# Nanobody mutations at the surface of a TIGR04076 family protein

The target was a TIGR04076 family protein from Candidatus Bathyarchaeota archaeon.

Target sequence: MSSKEKYRLVITVKEIRGRCPVYKVGDKITIESPKIIINRTDNLCIHALGAMLSILVPLSHGTSFKQLGLAKKETEKGYIQCLDPGKPYTNGGTVFFEIKREKSLRQTT

Starting nanobody, numbered sequentially along the chain: EVQLVESGGGLVQAGGSLRLSCAASGFTFPIIQTTWYRQAPGKEREWVAAIDINGITKYADSVKGRFTISRDNSKNTVYLQMNSLKPEDTAVYYCNVLTAEPDGWQKQYWGQGTQVTVSS

Backbone model:
């Protein structure tokens, strides 16, 4: 099993369109794969987590945001939405997250 | 009727200060976060500062140390103190309120915006 650089993911609520039962602007979700870092996470919507599951491990191991379809160009940040498309299709809303990669902090606790 | 009224915008020289106000009225449900957004011409709207029901404040990296958000509950007013202003702070500033609805959902309300222009 090859060792590759591991990253912390900091997921921040960038925008809410319509209504959301969970999030406020600036709320964070922190991932150090395979962990959700509870004390650095404000709240975790299980539907939003479901939308992100396929990309969290690849991103934690350095996969390109652009290759995953989460950015327009090669950058160390990308974007994803929650599952709710909002009006006119639901009575809820859509949360947009910004995902940033931070260098591994395994040597600091 | 729900109303959000921003005020305090204007023209200021670089290095100057402005204080924006967002006066809220007509809300029947708890306000859980008030957020200042800004939008410069040709750019996407971005949040810059937020204060929640518990008084916890958050700031975008671009304004940390220069902007301070605060709340006066007796006047239902949230302020944005903007110091050390730069030309890149030029934008329309919008007040946004997030409420806790009885159905367990959260709803957003927007003000009309106030123009801030920072000349060099």
């Amino acid at each position: 099993m090859s060792s590759k650089e591991k990253y912390r993911l900091v997921i921040t609520v960038k925008e809410i369109r319509g209504r959301c039962p969970v999030y406020k602007v600036g709320d964070k979700i922190t991932i150090e794969s395979p962990k959700i870092i509870i004390n650095r996470t404000d709240n975790l919507c299980i539907h939003a987590l479901g939308a992100m599951l396929s990309i969290l491990v690849p991103l934690s191991h350095g996969t390109s945001f652009k290759q995953l379809g989460l950015a327009k160009k090669e950058t160390e940040k990308g974007y994803i939405q929650c599952l709710d498309p909002g009006k006119p299709y639901t009575n809820g809303g859509t949360v947009f997250f910004e995902i940033k990669r931070e260098k591994s902090l395994r040597q600091t606790t | 009727e729900v109303q959000l009224v921003e005020s305090g915008g204007g023209l200021v020289q670089a290095g100057g200060s402005l204080r924006l106000s967002c006066a809220a009225s007509g809300f029947t449900f708890p306000i859980i976060q008030t957020t200042w957004y800004r939008q410069a011409p040709g750019k996407e709207r971005e949040w810059v500062a937020a204060i929640d029901i518990n008084g916890i404040t958050k700031y975008a990296d671009s304004v940390k140390g220069r902007f301070t958000i605060s709340r006066d509950n007796s006047k239902n007013t949230v302020y944005l103190q903007m110091n050390s202003l730069k030309p890149e702070d030029t934008a329309v500033y919008y007040c946004n309120v997030l409420t806790a609805e009885p159905d367990g959902w959260q709803k957003q309300y927007w003000g009309q915006g106030t123009q801030v222009t920072v000349s060099s």

All structures and effects described here came from a prediction model rather than measurement, and may not reflect real binding.

## The binder around target K24–D27

Consider Q33S+D52V. Relative to the starting design, the first incumbent, predicted affinity was lowered. Binder Q33 in CDR1 had rested on target K24 and V25 and hydrogen-bonded to the V25 backbone, while D52 in CDR2 lay against K24. The mutant could not be placed reliably, and neither mutation could be blamed individually.

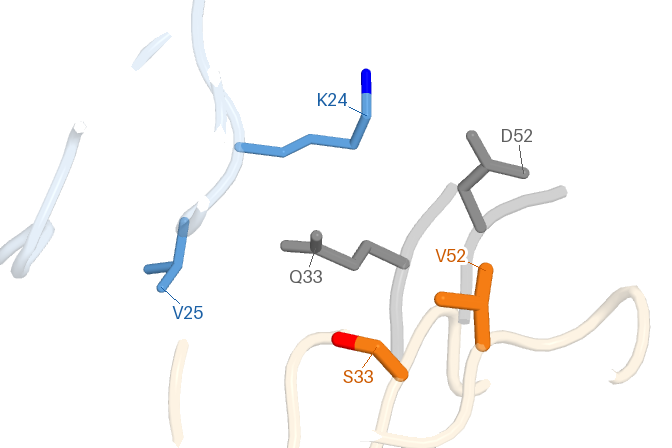
Q33S+D52V beside target K24 and V25, with old side chains gray, new ones orange and target residues blue. Each close-up shows one of several predicted models, with close polar atoms joined by dashes; the discussion ignores those that don't recur across predictions.

In the L98Q mutant, the modelled interaction was weakened. This CDR3 leucine had leaned on target K24, whose long hydrocarbon stem can suit a nonpolar neighbor. With glutamine, the binding geometry was too uncertain to explain the loss.

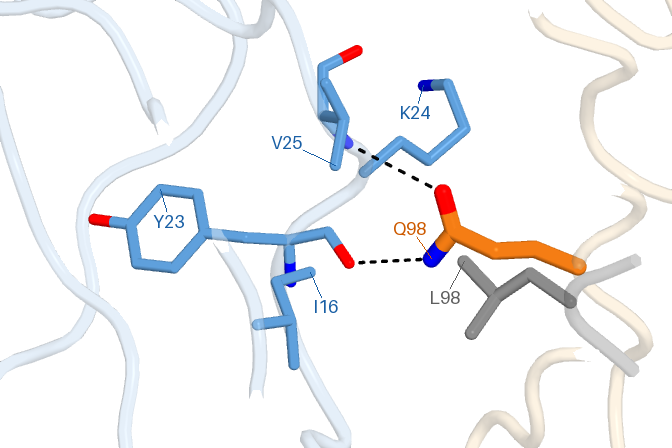
L98Q with target I16, Y23, K24 and V25.

The predicted outcome for Q33R+L98F, against the incumbent, was a loss. Both binder positions had touched target K24, and both grew larger. Crowding or repulsion between arginine and lysine was conceivable, but there was no dependable complex to check.

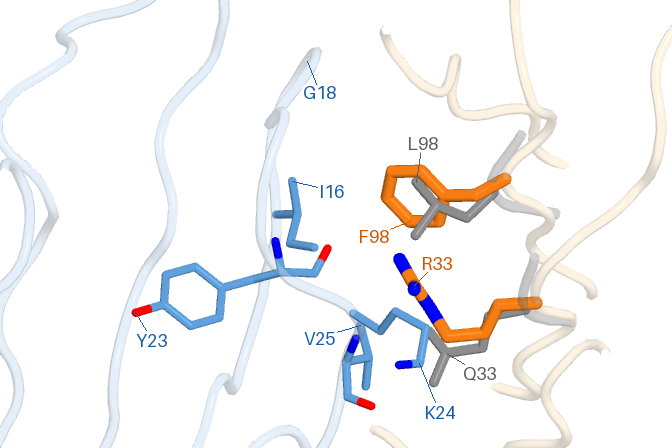
Q33R+L98F laid onto the earlier design's pose, with target I16, G18 and Y23–V25.

Carrying K58G, the binder was predicted to bind worse than the incumbent. K58 in CDR2 had lain against target G26, hydrogen-bonded to its backbone and formed salt bridges with D27 and D42. Glycine can supply none of that side-chain chemistry, a likely reason the model found no convincing fit.

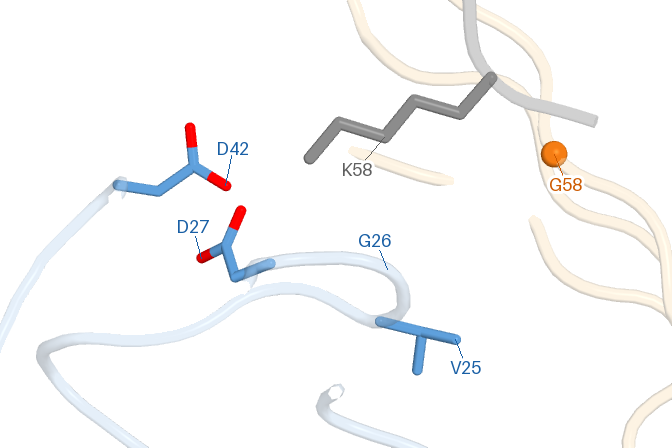
K58G with target V25, G26, D27 and D42.

From what the model said, I32L likely diminished binding. I32 in CDR1 had only grazed target K24, and the leucine mutant's placement was unclear. So faint a contact did not explain the result.

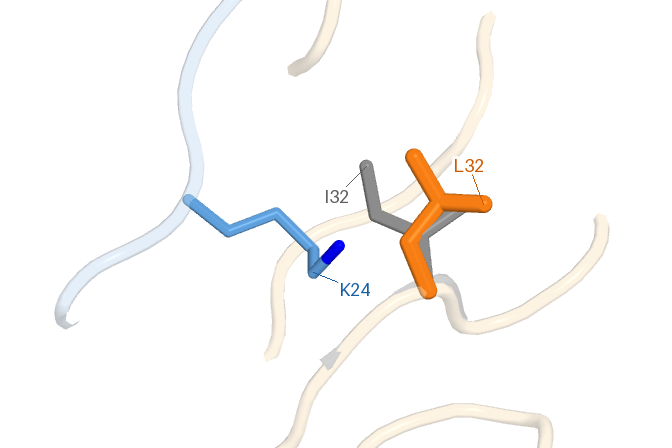
I32L next to target K24.

## The target's R19–K24 loop and its flanks

Basically, I32V+W105Y pushed predicted binding upward, and this mutant became the incumbent. Binder V32 settled against target K24, which isoleucine had hardly reached. In CDR3, W105 had covered target R19, C20, P21 and G92, and tyrosine kept all but C20. Flat rings suit arginine and proline surfaces, but the credit could not be divided between the mutations.

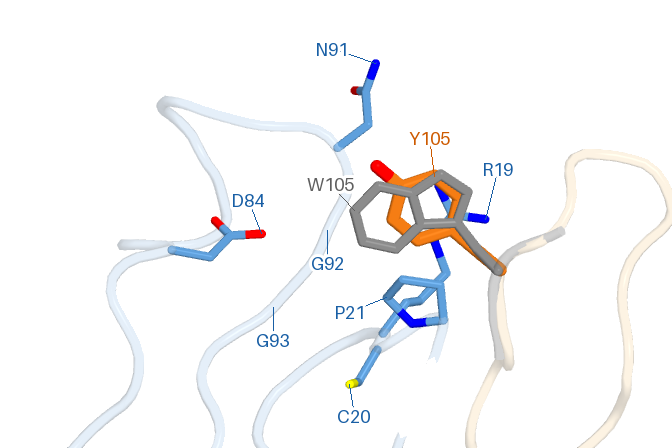
W105Y with target R19–P21, D84 and N91–G93.

Consider Y105A. Relative to the incumbent, computed affinity was sharply lowered, and no trustworthy pose emerged. A methyl group could hardly span target R19, P21 and G92 as the ring had, suggesting that this coverage helped anchor CDR3.

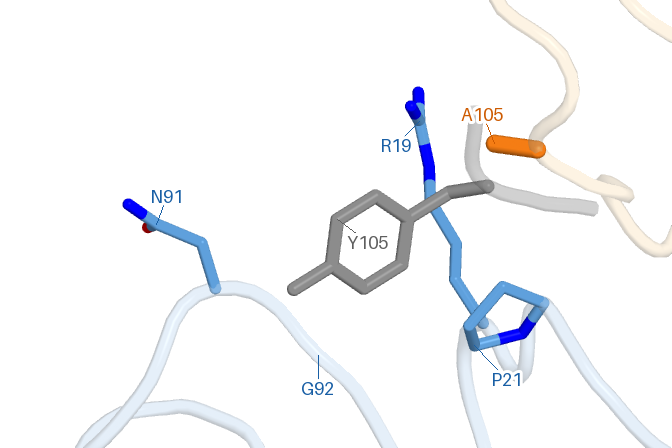
Y105A with target R19, P21, N91 and G92.

In the Q106Y mutant, the predicted interaction was strengthened, making it the new incumbent. Binder Q106 had hydrogen-bonded to the backbone of target C20 and Y23. Tyrosine gave up those side-chain bonds, kept the main-chain bond to C20, and spread over V22, Y23 and K24. Binder Y105 also reached C20, while D52 left K24. Covering this partly nonpolar patch was apparently worth more than the polar contacts it replaced.

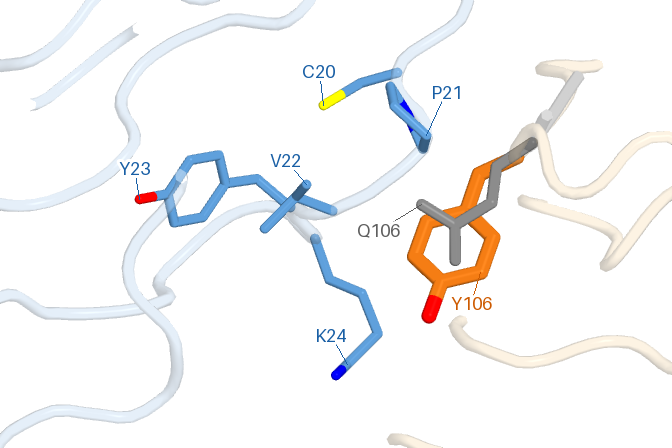
Q106Y with target C20–K24.

The modelled outcome for K58R+Y105Q, compared with the incumbent, was a loss. Binder R58 retained the salt bridges to target D27 and D42 and added a hydrogen bond to the V25 backbone, but brought positive charge near K24. Q105 still touched target R19 and P21 but lost C20 and G92. Either the repulsion or the missing ring could have been responsible.

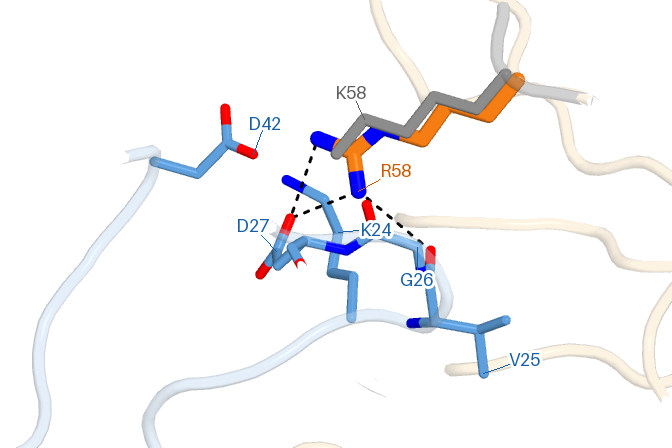
K58R with target K24–D27 and D42.

## The target's strands and the turn at I16–R19

Carrying Q108N, the binder was expected to bind far worse than the incumbent. Q108 in CDR3 had hydrogen-bonded to the backbone of target I16 and G18. Asparagine kept both bonds and added a main-chain bond to G18. Binder D52 gained a salt bridge to target K24, but Y106 came off V22. The shorter side chain may have pulled CDR3 out of position, though the contacts did not account for so large a drop.

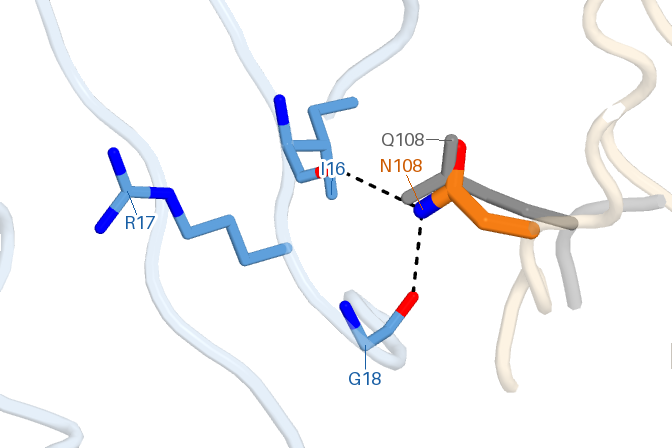
Q108N with target I16, R17 and G18.

According to the model, T35W likely diminished binding a great deal. The small threonine in CDR1 had sat against target V25. Tryptophan probably did not fit that space, although the complex was too poorly defined to confirm a clash.

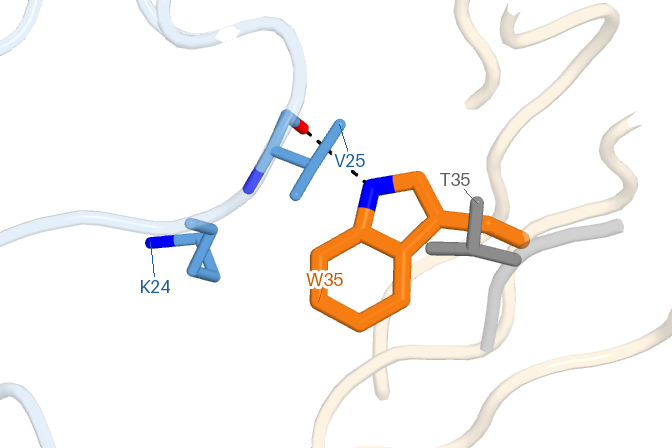
T35W with target K24 and V25.

Basically, Q108S pushed computed binding downward. Serine kept the hydrogen bond to the target's I16 backbone but held G18 through its main chain instead. Binder Y37 gained contacts with target K14 and V25, and R45 paired with E15. Meanwhile, binder K58 lost target D42, D61 lost its salt bridge to K100, and Y105 left G92. As with asparagine, a shorter reach seemed to shift the wider interface.

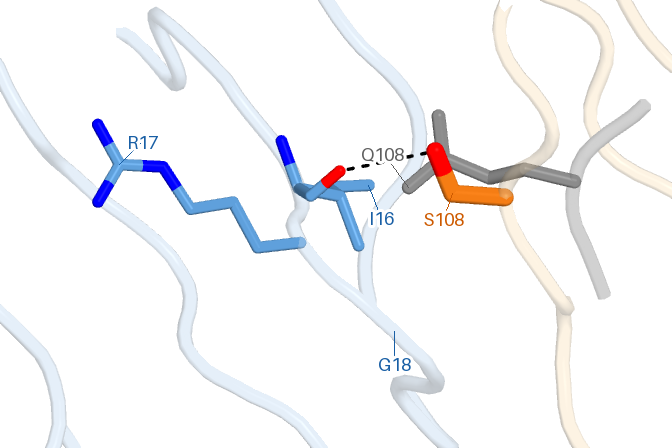
Q108S with target I16, R17 and G18.

## CDR3 and CDR1 along target R19–V25

Consider K107E. Relative to the incumbent, predicted affinity was raised, and the mutation was carried forward. K107 in CDR3 had lain against target R19, positive beside positive. Glutamate preserved the contact and added a salt bridge, so complementary charge was the likely explanation.

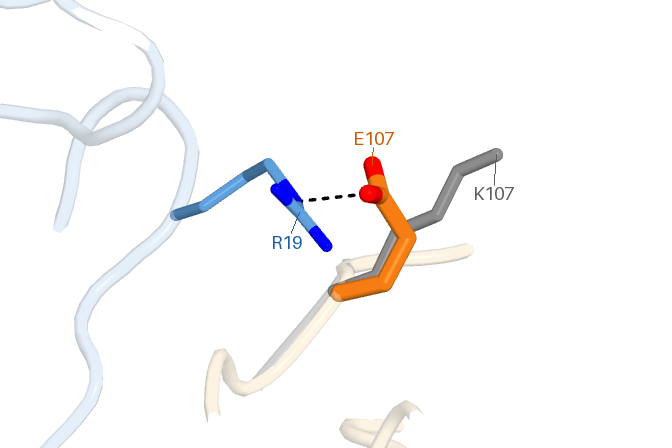
K107E beside target R19.

In the Q33D+D103Y mutant, the modelled interaction was greatly weakened, with no credible docking arrangement. Binder Q33 had touched target K24 and bonded to the V25 backbone, which the shorter aspartate might not manage. D103 in CDR3 had formed a salt bridge with target R19, which tyrosine cannot do. Their separate costs remained unknown.

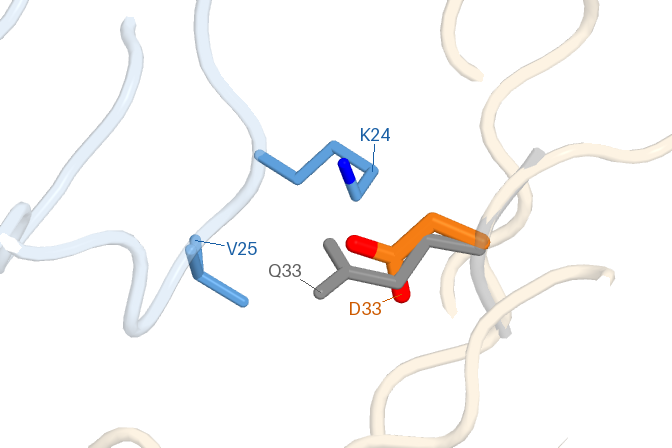
Q33D laid onto the earlier design's pose, with target K24 and V25.

The predicted outcome for Y105R, set against the incumbent, was a loss. Arginine still touched target R19 and P21, but gave up C20 and G92 and placed like charge beside R19. Binder Q108 gained packing on target I16, while Y106 slipped off V22. Repulsion may have contributed, but the missing ring was the common thread with alanine and glutamine.

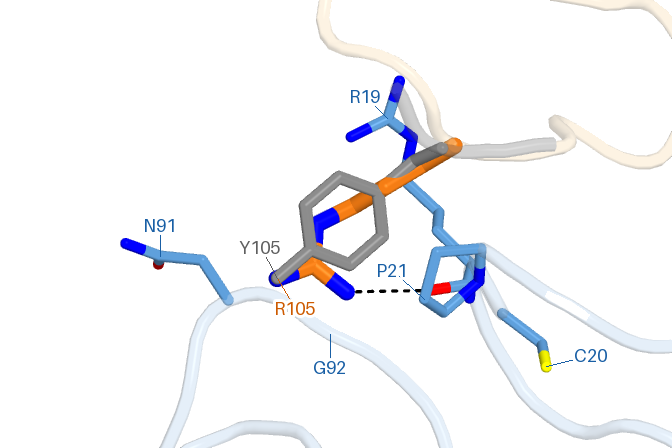
Y105R with target R19–P21, N91 and G92.

Carrying Y106V, the binder was predicted to bind much worse than the incumbent. Valine kept the main-chain bond to target C20 and nestled against that residue, but no longer covered V22, Y23 or K24. Target V25 also traded packing with binder T35 for Q33. Being nonpolar was apparently insufficient without the ring's reach.

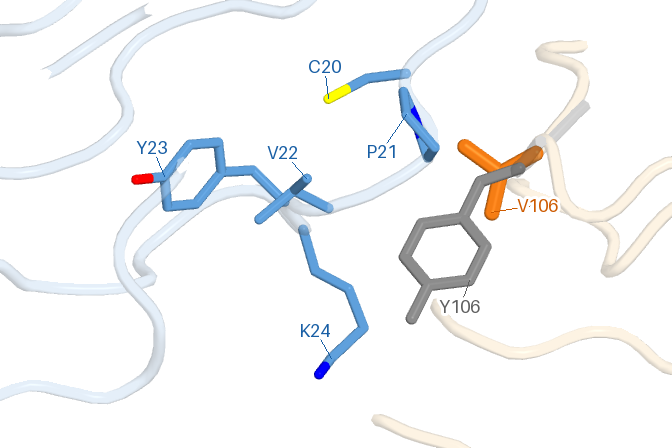
Y106V with target C20–K24.

From what the model said, L98Q, tried again on the current incumbent, likely had little effect on binding and was not kept. Glutamine stayed against target K24, like leucine, and added hydrogen bonds to the backbone of Y23 and V25. Binder K58 moved its hydrogen bond from target G26 to V25. The new bonds may only have repaid the cost of burying a polar group. Since L98Q had fared worse in the starting design, its effect seemed to depend on the surrounding residues.

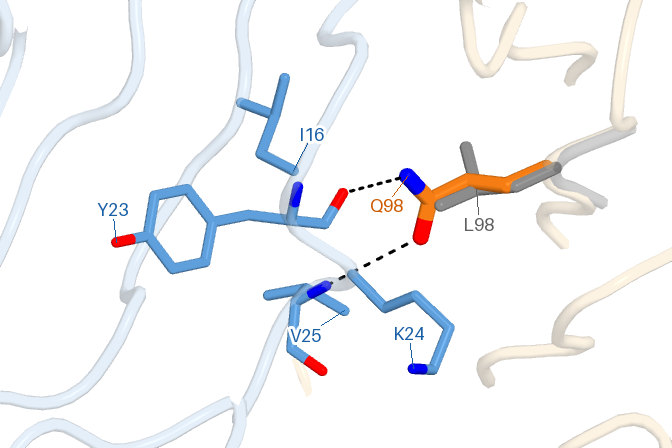
L98Q with target I16, Y23, K24 and V25.

## The whole interface

The best design overall carried I32V+W105Y+Q106Y+K107E. It was predicted to bind far better than the start, with a confidently modelled interface.

Final sequence: EVQLVESGGGLVQAGGSLRLSCAASGFTFPIVQTTWYRQAPGKEREWVAAIDINGITKYADSVKGRFTISRDNSKNTVYLQMNSLKPEDTAVYYCNVLTAEPDGYYEQYWGQGTQVTVSS

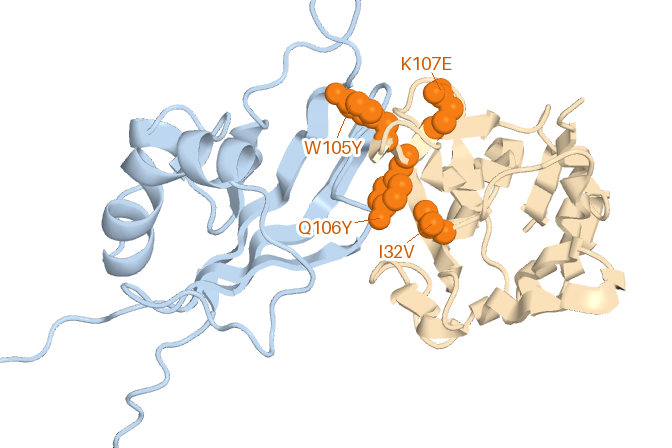
The final complex, with the target pale blue, the binder pale orange and side chains that differ from the start as orange spheres.

The predictions favored a CDR3 with aromatic rings at binder 105, over target R19–P21 and G92, and at 106, over V22–K24. They favored negative charge facing target R19, supplied by E107 alongside D103, and glutamine's length at 108 for reaching the backbone of I16 and G18.

Elsewhere, the preferred binder kept K58 against target D27 and D42, a small residue at 35 against V25, and leucine or, in the final background, glutamine at 98 against K24. V32 and Q33 also lined K24, though neither was tested in isolation. Framework W47 on target K14, V25 and G26, and D61 opposite K100, contributed contacts but were never varied.

The changes the model disfavored were removing either ring, shortening 108, stripping the side chain from 58, adding bulk at 35, using leucine at 32 and placing positive charge beside target R19.